The target is a DUF4351 domain-containing protein from Pirellulaceae.

Target sequence: MFTEAVGVLEMIARNPNEKRFYDARLKMQRDEQARLDAAEAIGEARGQAIGEARGKAIGEERGALIGRVEILQSLVGDVQHSFDQLRALSTEELAEVEVLLQQRLRDRD

Starting nanobody, numbered sequentially: DVQLQASGGGSVQAGGSLRLSCVASQNISDFVRIGWYRQVPGSQRERVALIILDVERYAGSVEGRFTISRDNAKNSIYLQMNNLKPEDSAVYYCRASFGRDYWGQGTQVTVSS

In silico complex, binder last:
Amino acid sequence: MFTEAVGVLEMIARNPNEKRFYDARLKMQRDEQARLDAAEAIGEARGQAIGEARGKAIGEERGALIGRVEILQSLVGDVQHSFDQLRALSTEELAEVEVLLQQRLRDRD
Amino acid sequence: DVQLQASGGGSVQAGGSLRLSCVASQNISDFVRIGWYRQVPGSQRERVALIILDVERYAGSVEGRFTISRDNAKNSIYLQMNNLKPEDSAVYYCRASFGRDYWGQGTQVTVSS
């Protein structure tokens, strides 16, 4: 099935003004600059991939931290902060909540 | 559309105490961060005391002297300030945050030596 190709075409067709600007740029590429345009496109795709990988790694660290806090809340049992509230904290703030919950768990035992 | 109303500022001698209050227009239990900041003219607003969910944080310069608390039933946040020093003189602002930040109008604290 051509789902991936359809998705890309839908993004382009979704914004007619971007298509017009894209078409105008293609017209300007009729001279000897076509090879430079291809190299630029490769560089842009590579830069996007690096940014996506970095964002994924940061998200996994935060996700693991949120998961640990959720488990600790369950074990302590006093107050259950919602996922939306935990998600709104920075990584440093989440780590502080984790330390507090670990201390509460030790003090109850 | 959350409104915060700060009060309790005033003039006091060094060594004295003040209690700041901040009343919110909605339930403060809905916020992730609630607390107090202060600002001296010409300086950046600095964090004084926060409650981040249940975690209390204090600036090192006020730890042991200031106590943050809240009363969810009254939609209020408090800052008990004991053993005040001239360097504590500032405009104090309350803050509440969950995605968006909401700030009180500030209340002036002046500590004379």

All structures and binding outcomes here are computed, not measured.

## Variant 1: positions 53 and 57

The starting design is the first template. In its CDR2, L53 rests against target H81, Q85 and L89, and R57 forms a salt bridge with target E96. Does L53→N with R57→N gain or lose affinity?

Prediction: It loses a great deal. No reliable pose emerges, perhaps because asparagines replace neither a hydrophobic contact nor a charge.

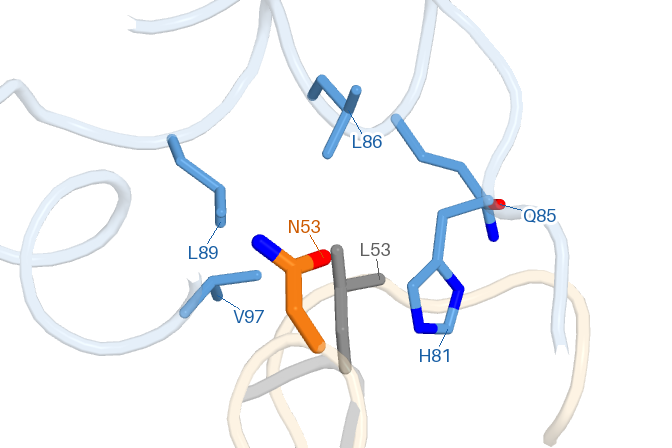
L53→N overlaid on the template's pose near H81, Q85 and L89, with the old side chain gray, the new orange and target residues blue. Here and below, any dashes link polar atoms that lie close in one sampled model; the text counts only contacts that most of the models share.

## Variant 2: positions 31 and 98

F31 in CDR1 grazes target Q85, while F98 in CDR3 lies against target D84, Q85 and A88. True or false: F31→K with F98→Y boosts affinity.

Prediction: False, affinity goes down. The pose is uncertain, so contacts cannot explain why.

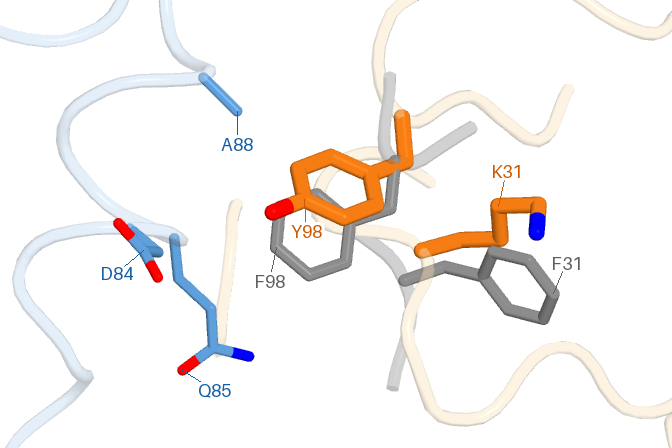
F31→K and F98→Y with target D84, Q85 and A88.

## Variant 3: positions 33, 53 and 54

R33 hydrogen-bonds to the target's A88 backbone, touches L89 and pairs with E93. D54 hydrogen-bonds to target H81 and pairs with R104, next to L53's contacts. R33→I, L53→T and D54→V: good idea or bad?

Prediction: Bad idea, binding drops. No dependable pose appears, and giving up both salt bridges may contribute.

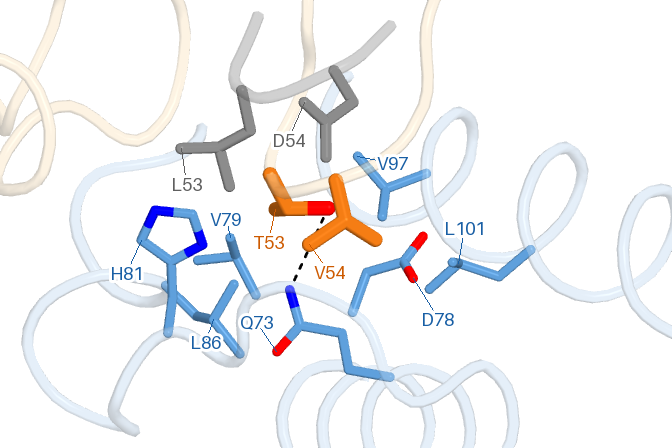
L53→T and D54→V near target D78, H81 and V97.

## Variant 4: positions 54 and 55

Beside D54, V55 touches target E96, V97 and L100. Suppose D54→S and V55→F are introduced. What happens to binding?

Prediction: It likely improves greatly, and this becomes the template. S54 hydrogen-bonds to target R104, F55 lies against L100, L101 and R104, and L53 gains target V97. The ring plausibly covers this leucine-rich helix face better than valine, though the substitutions share the credit.

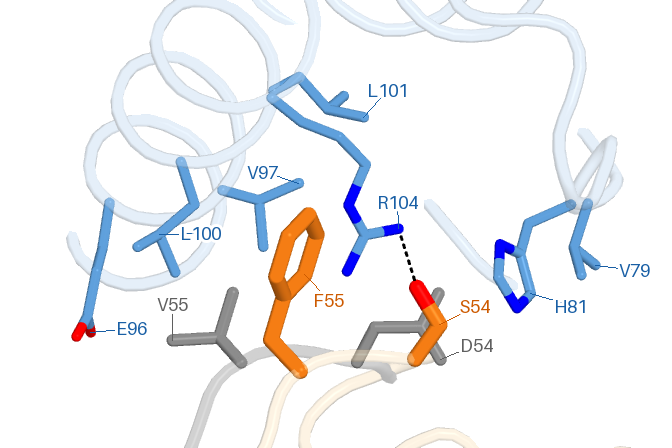
D54→S and V55→F with target L100, L101 and R104.

## Variant 5: positions 30, 33 and 98

D30's backbone hydrogen-bonds to target Q85, R33 engages target A88 and E93, and F98 covers target D84, Q85 and A88. How does the combination D30→S, R33→L and F98→N fare?

Prediction: It fares better and becomes the template. S30 keeps the backbone bond, L33 meets target L89, and N98 hydrogen-bonds to Q85. The pose shifts: V32 trades target A88 for H81 and L86, L53 leaves L89, and framework R47 pairs with target E96. This reseating may outweigh R33's lost salt bridge.

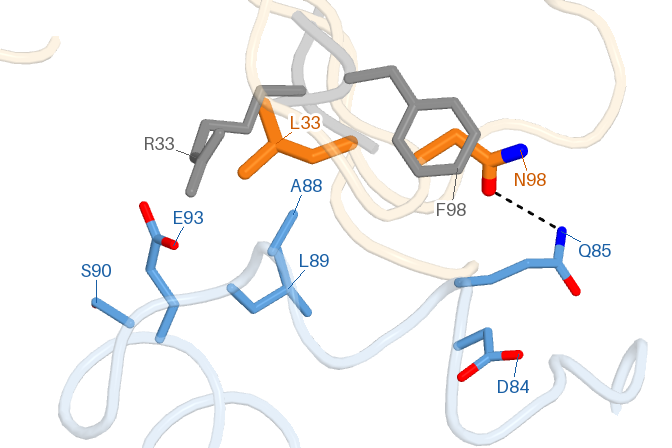
R33→L and F98→N with target Q85, A88, L89 and E93.

## Variant 6: positions 30 and 53

S30 bonds to target Q85 through its backbone, and L53 touches target V97. Does S30→N with L53→A gain or lose affinity?

Prediction: Neither, affinity is conserved and the template stays. N30 adds a backbone bond to target H81, and A53 still reaches V97. S54 loses its hydrogen bonds to target D78 and R104, suggesting they are dispensable or offset here.

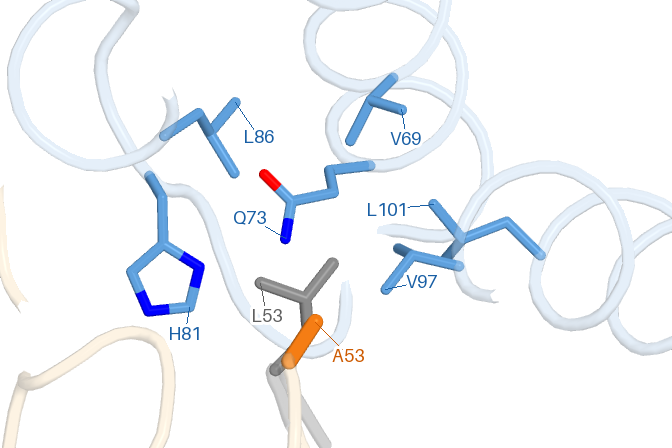
L53→A with target H81, L86 and V97.

## Variant 7: positions 30 and 54

In the template, S30 bonds to target Q85 and S54 to target D78 and R104. True or false: S30→K with S54→D boosts affinity.

Prediction: False, affinity falls sharply. K30 only brushes Q85 and D54 only brushes R104. V32 loses target H81 and L86, and N98 its bond to Q85. In this pose, target D78 may repel the aspartate.

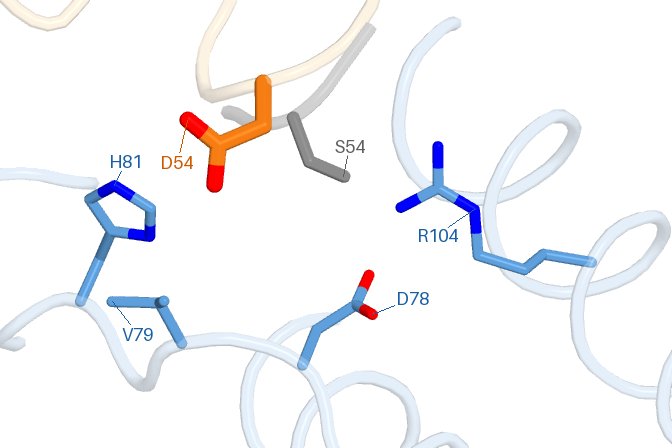
S54→D with target D78 and R104.

## Variant 8: positions 57 and 97

R57 pairs with target E96 and leans on L100, while binder S97 skims target A88. R57→L and S97→G: good idea or bad?

Prediction: Neither, binding holds steady and the template stays. L57 keeps target L100 and adds A13, perhaps compensating for the salt bridge. G97 still skims A88.

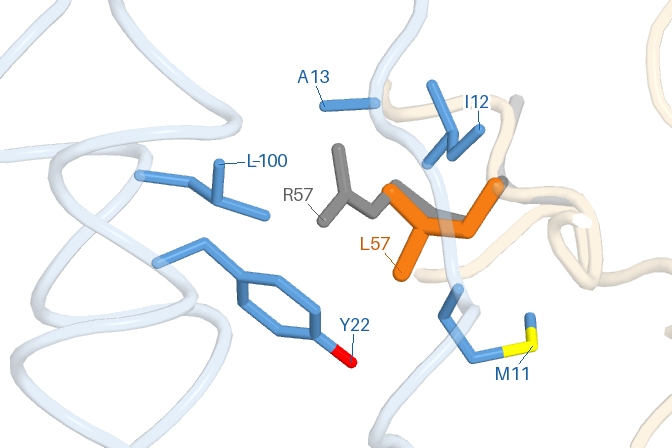
R57→L near target A13 and L100, with the old binder overlaid on the new pose.

## Variant 9: positions 54, 57 and 99

G99 in CDR3 shares a backbone hydrogen bond with target Q85. S54 bonds to target D78 and R104, and R57 pairs with target E96. What happens to binding with S54→I, R57→L and G99→L?

Prediction: It probably weakens. I54 touches target V79 and R104, L57 keeps L100, L99 makes only glancing contacts, and V32 loses target L86. Since L57 was tolerated in variant 8, suspicion falls on the other substitutions.

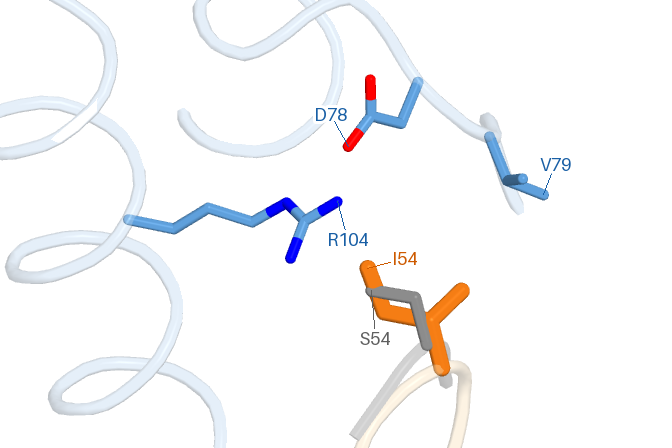
S54→I with target D78, V79 and R104.

## Variant 10: positions 54 and 57

S54 and R57 hold polar links to target D78, R104 and E96. How does S54→A with R57→G fare?

Prediction: It fares much worse, with no convincing pose. Each residue's polar links were lost harmlessly before, so the combined loss or glycine's flexibility may be responsible.

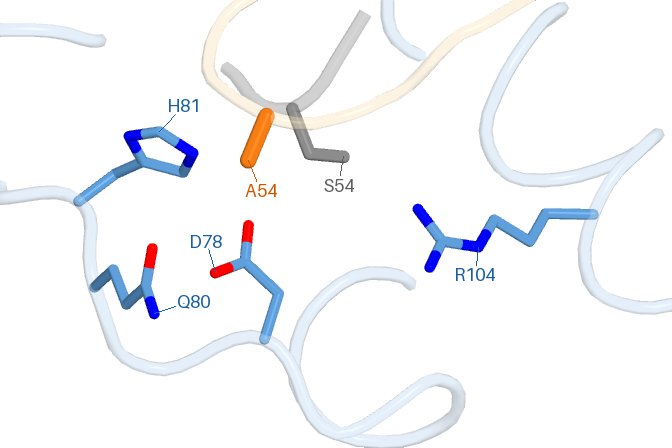
S54→A with target D78 and R104.

## Variant 11: positions 54, 57 and 95

R95 in CDR3 pairs with target E93, as R57 does with E96, and S54 bonds to target D78 and R104. Do S54→M, R57→S and R95→W together gain or lose affinity?

Prediction: They lose heavily, and the pose is unresolved. Removing both arginines plausibly leaves the binder poorly matched to this acidic stretch.

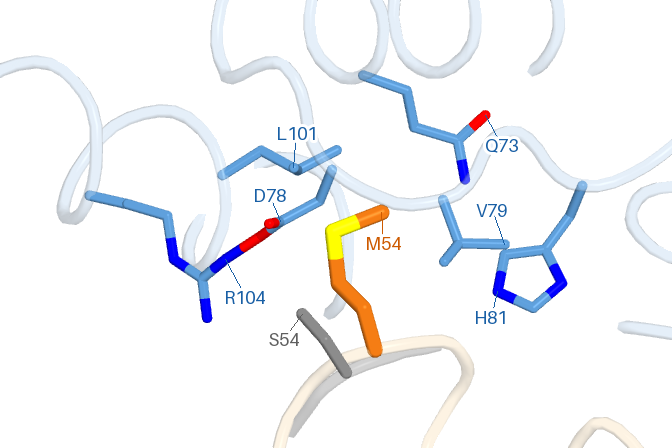
S54→M near target D78, V79 and R104.

## Variant 12: positions 31, 55 and 100

F55 covers target L100, L101 and R104. Binder F31 and R100 only graze target H81 and A88, respectively. True or false: F31→G, F55→I and R100→Y boost affinity.

Prediction: False, affinity drops steeply. G31 and Y100 remain peripheral, I55 misses target L101, and I52 loses target L89 and E93. Although L53 picks up L101, losing the ring may loosen CDR2.

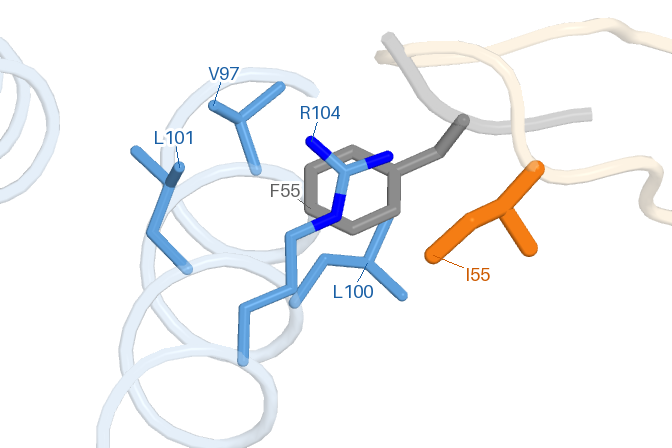
F55→I with target L100, L101 and R104.

## Variant 13: positions 52, 53 and 97

I52 sits against target L89, E93 and V97, and L53 also touches that valine. Binder S97 skims target A88. I52→R, L53→Y and S97→E: good idea or bad?

Prediction: Bad idea, binding plunges. No trustworthy pose results, possibly because arginine and tyrosine crowd a largely hydrophobic patch.

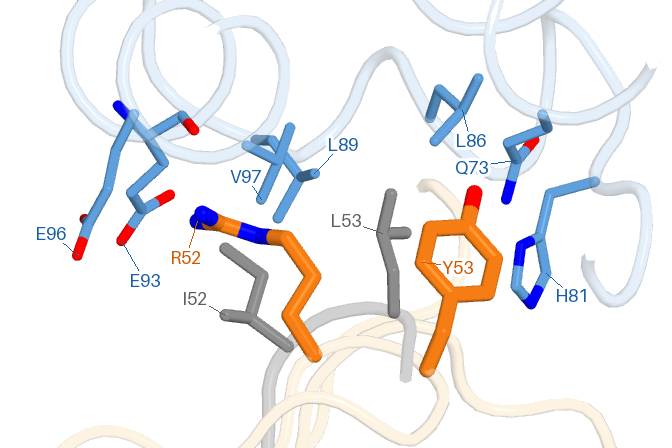
I52→R and L53→Y overlaid on the template's pose near target L89, E93 and V97.

## Variant 14: positions 52 and 55

I52 and F55 together span the target from L89 to R104. Suppose I52→H and F55→V are introduced. What happens to binding?

Prediction: It probably weakens greatly. The pose is uncertain, but a more polar histidine and a smaller valine would likely bury less hydrophobic surface.

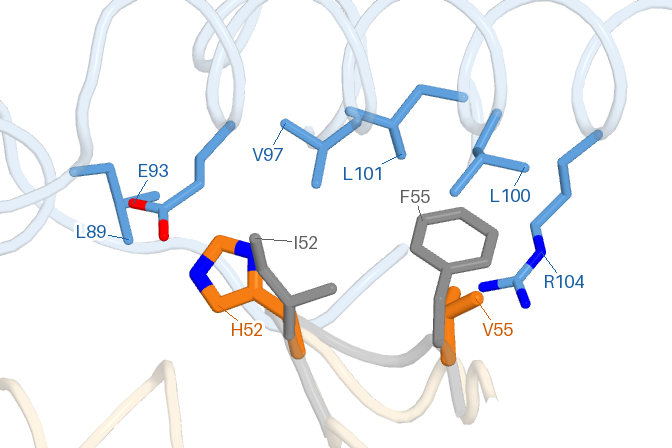
I52→H and F55→V overlaid on the template's pose near target L89, V97 and L101.

## Variant 15: positions 33, 54 and 55

L33 touches target L89, S54 bonds to target D78 and R104, and F55 covers target L100 and L101. How do L33→N, S54→Y and F55→K fare together?

Prediction: They fare far worse, without a reliable pose. Polar residues may suit those leucines poorly, and lysine could repel target R104.

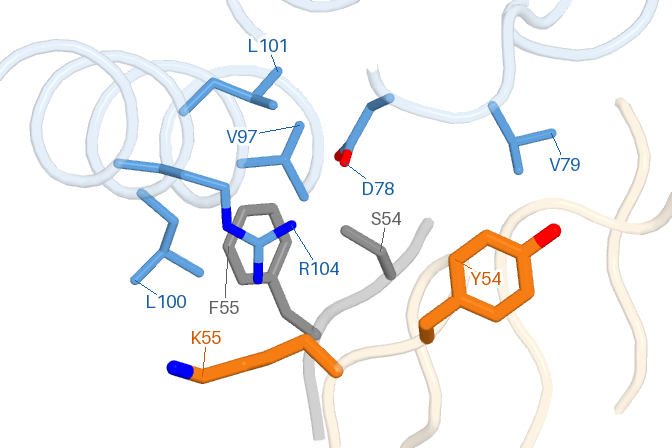
S54→Y and F55→K overlaid on the template's pose near target D78, L100 and R104.

## Variant 16: positions 52 and 55

I52 contacts target L89, E93 and V97, and F55 contacts target L100, L101 and R104. Does I52→V with F55→W gain or lose affinity?

Prediction: It loses substantially, with no credible pose. Both residues stay hydrophobic, so size and shape probably matter at one or both sites.

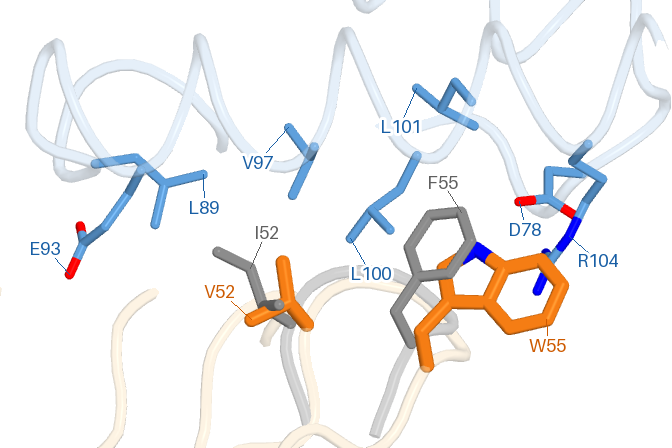
I52→V and F55→W overlaid on the template's pose near target L89, V97 and L101.

## Variant 17: positions 54, 55 and 99

S54 and F55 both reach target R104, and G99's backbone bonds to target Q85. True or false: S54→G, F55→V and G99→Y boost affinity.

Prediction: False, affinity falls a long way. Y99 settles against target D84 and Q85, but G54 scarcely reaches R104 and V55 keeps only L100. The links from S30, V32 and R57 to target Q85, L86 and E96 also go, suggesting the whole binder loosens.

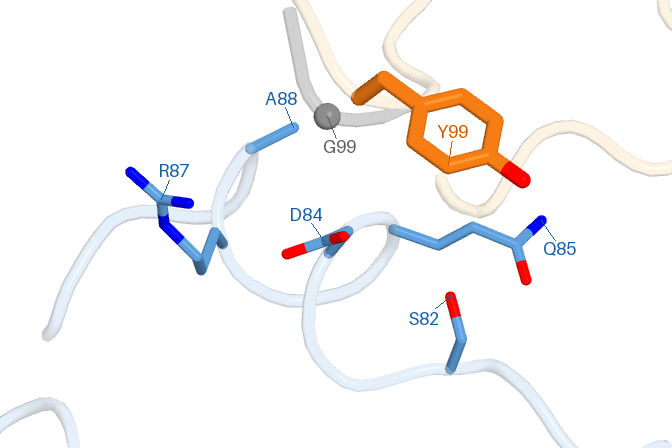
G99→Y with target D84 and Q85.

## Variant 18: positions 52, 98 and 100

I52 touches target L89, E93 and V97, N98 hydrogen-bonds to target Q85, and binder R100 grazes target A88. I52→T, N98→K and R100→I: good idea or bad?

Prediction: Bad idea, binding drops sharply. No firm pose emerges, though threonine may be too small and polar to replace I52.

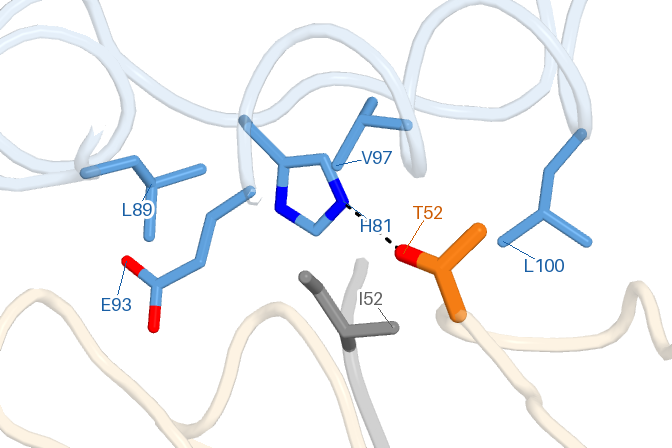
I52→T with target L89, E93 and V97.

## Variant 19: positions 30, 97 and 99

S30 and G99 make backbone bonds to target Q85, and binder S97 skims target A88. What happens to binding with S30→N, S97→V and G99→Y?

Prediction: It likely improves, giving a new template. N30's backbone bonds to target H81 and Q85, binder V97 rests on target A88, and Y99 covers target D84 and Q85. N98 loses some packing but keeps its hydrogen bond. The added CDR3 coverage plausibly helps, and Y99's presence here suggests variant 17 suffered from its CDR2 substitutions.

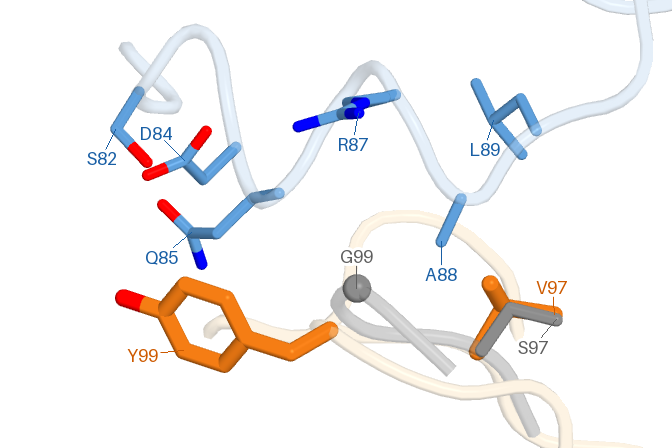
S97→V and G99→Y with target D84, Q85 and A88.

## What the target wants

Variant 19 is the best design overall, with a confidently modelled interface and predicted binding far above the start. It carries D30→N, R33→L, D54→S, V55→F, S97→V, F98→N and G99→Y.

Final sequence: DVQLQASGGGSVQAGGSLRLSCVASQNISNFVLIGWYRQVPGSQRERVALIILSFERYAGSVEGRFTISRDNAKNSIYLQMNNLKPEDSAVYYCRAVNYRDYWGQGTQVTVSS

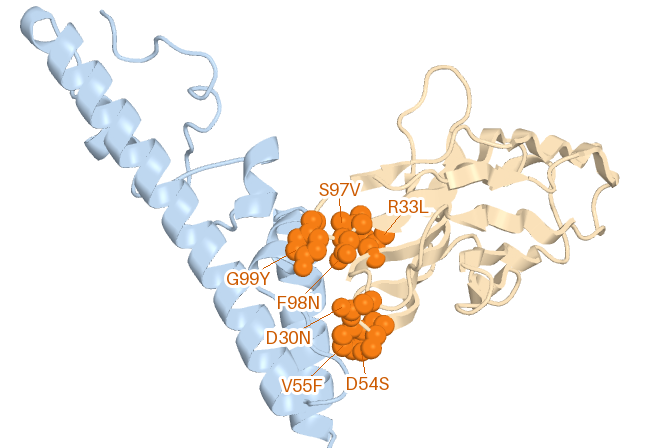
The final complex, with the target pale blue, the binder pale orange and side chains that differ from the start as orange spheres.

Substitutions always came in groups, so individual preferences are inferred. The predictions favor a hydrophobic center, with binder V32, L33 and I52 around target L89, and F55 over target L100 and L101. Position 53 tolerates alanine as well as leucine against target V97.

At the edges, they favor a small, neutral serine at 54, between target D78 and R104. Binder R47, R57 and R95 complement target E96 and E93, although leucine can stand in at 57. Around target Q85, the favored arrangement combines hydrogen bonds from binder N98 and the N30 backbone with cover from binder Y99, while binder V97 rests on target A88.

The predictions argue against replacing I52, S54 or F55, even with similar side chains, and against removing several salt bridges at once.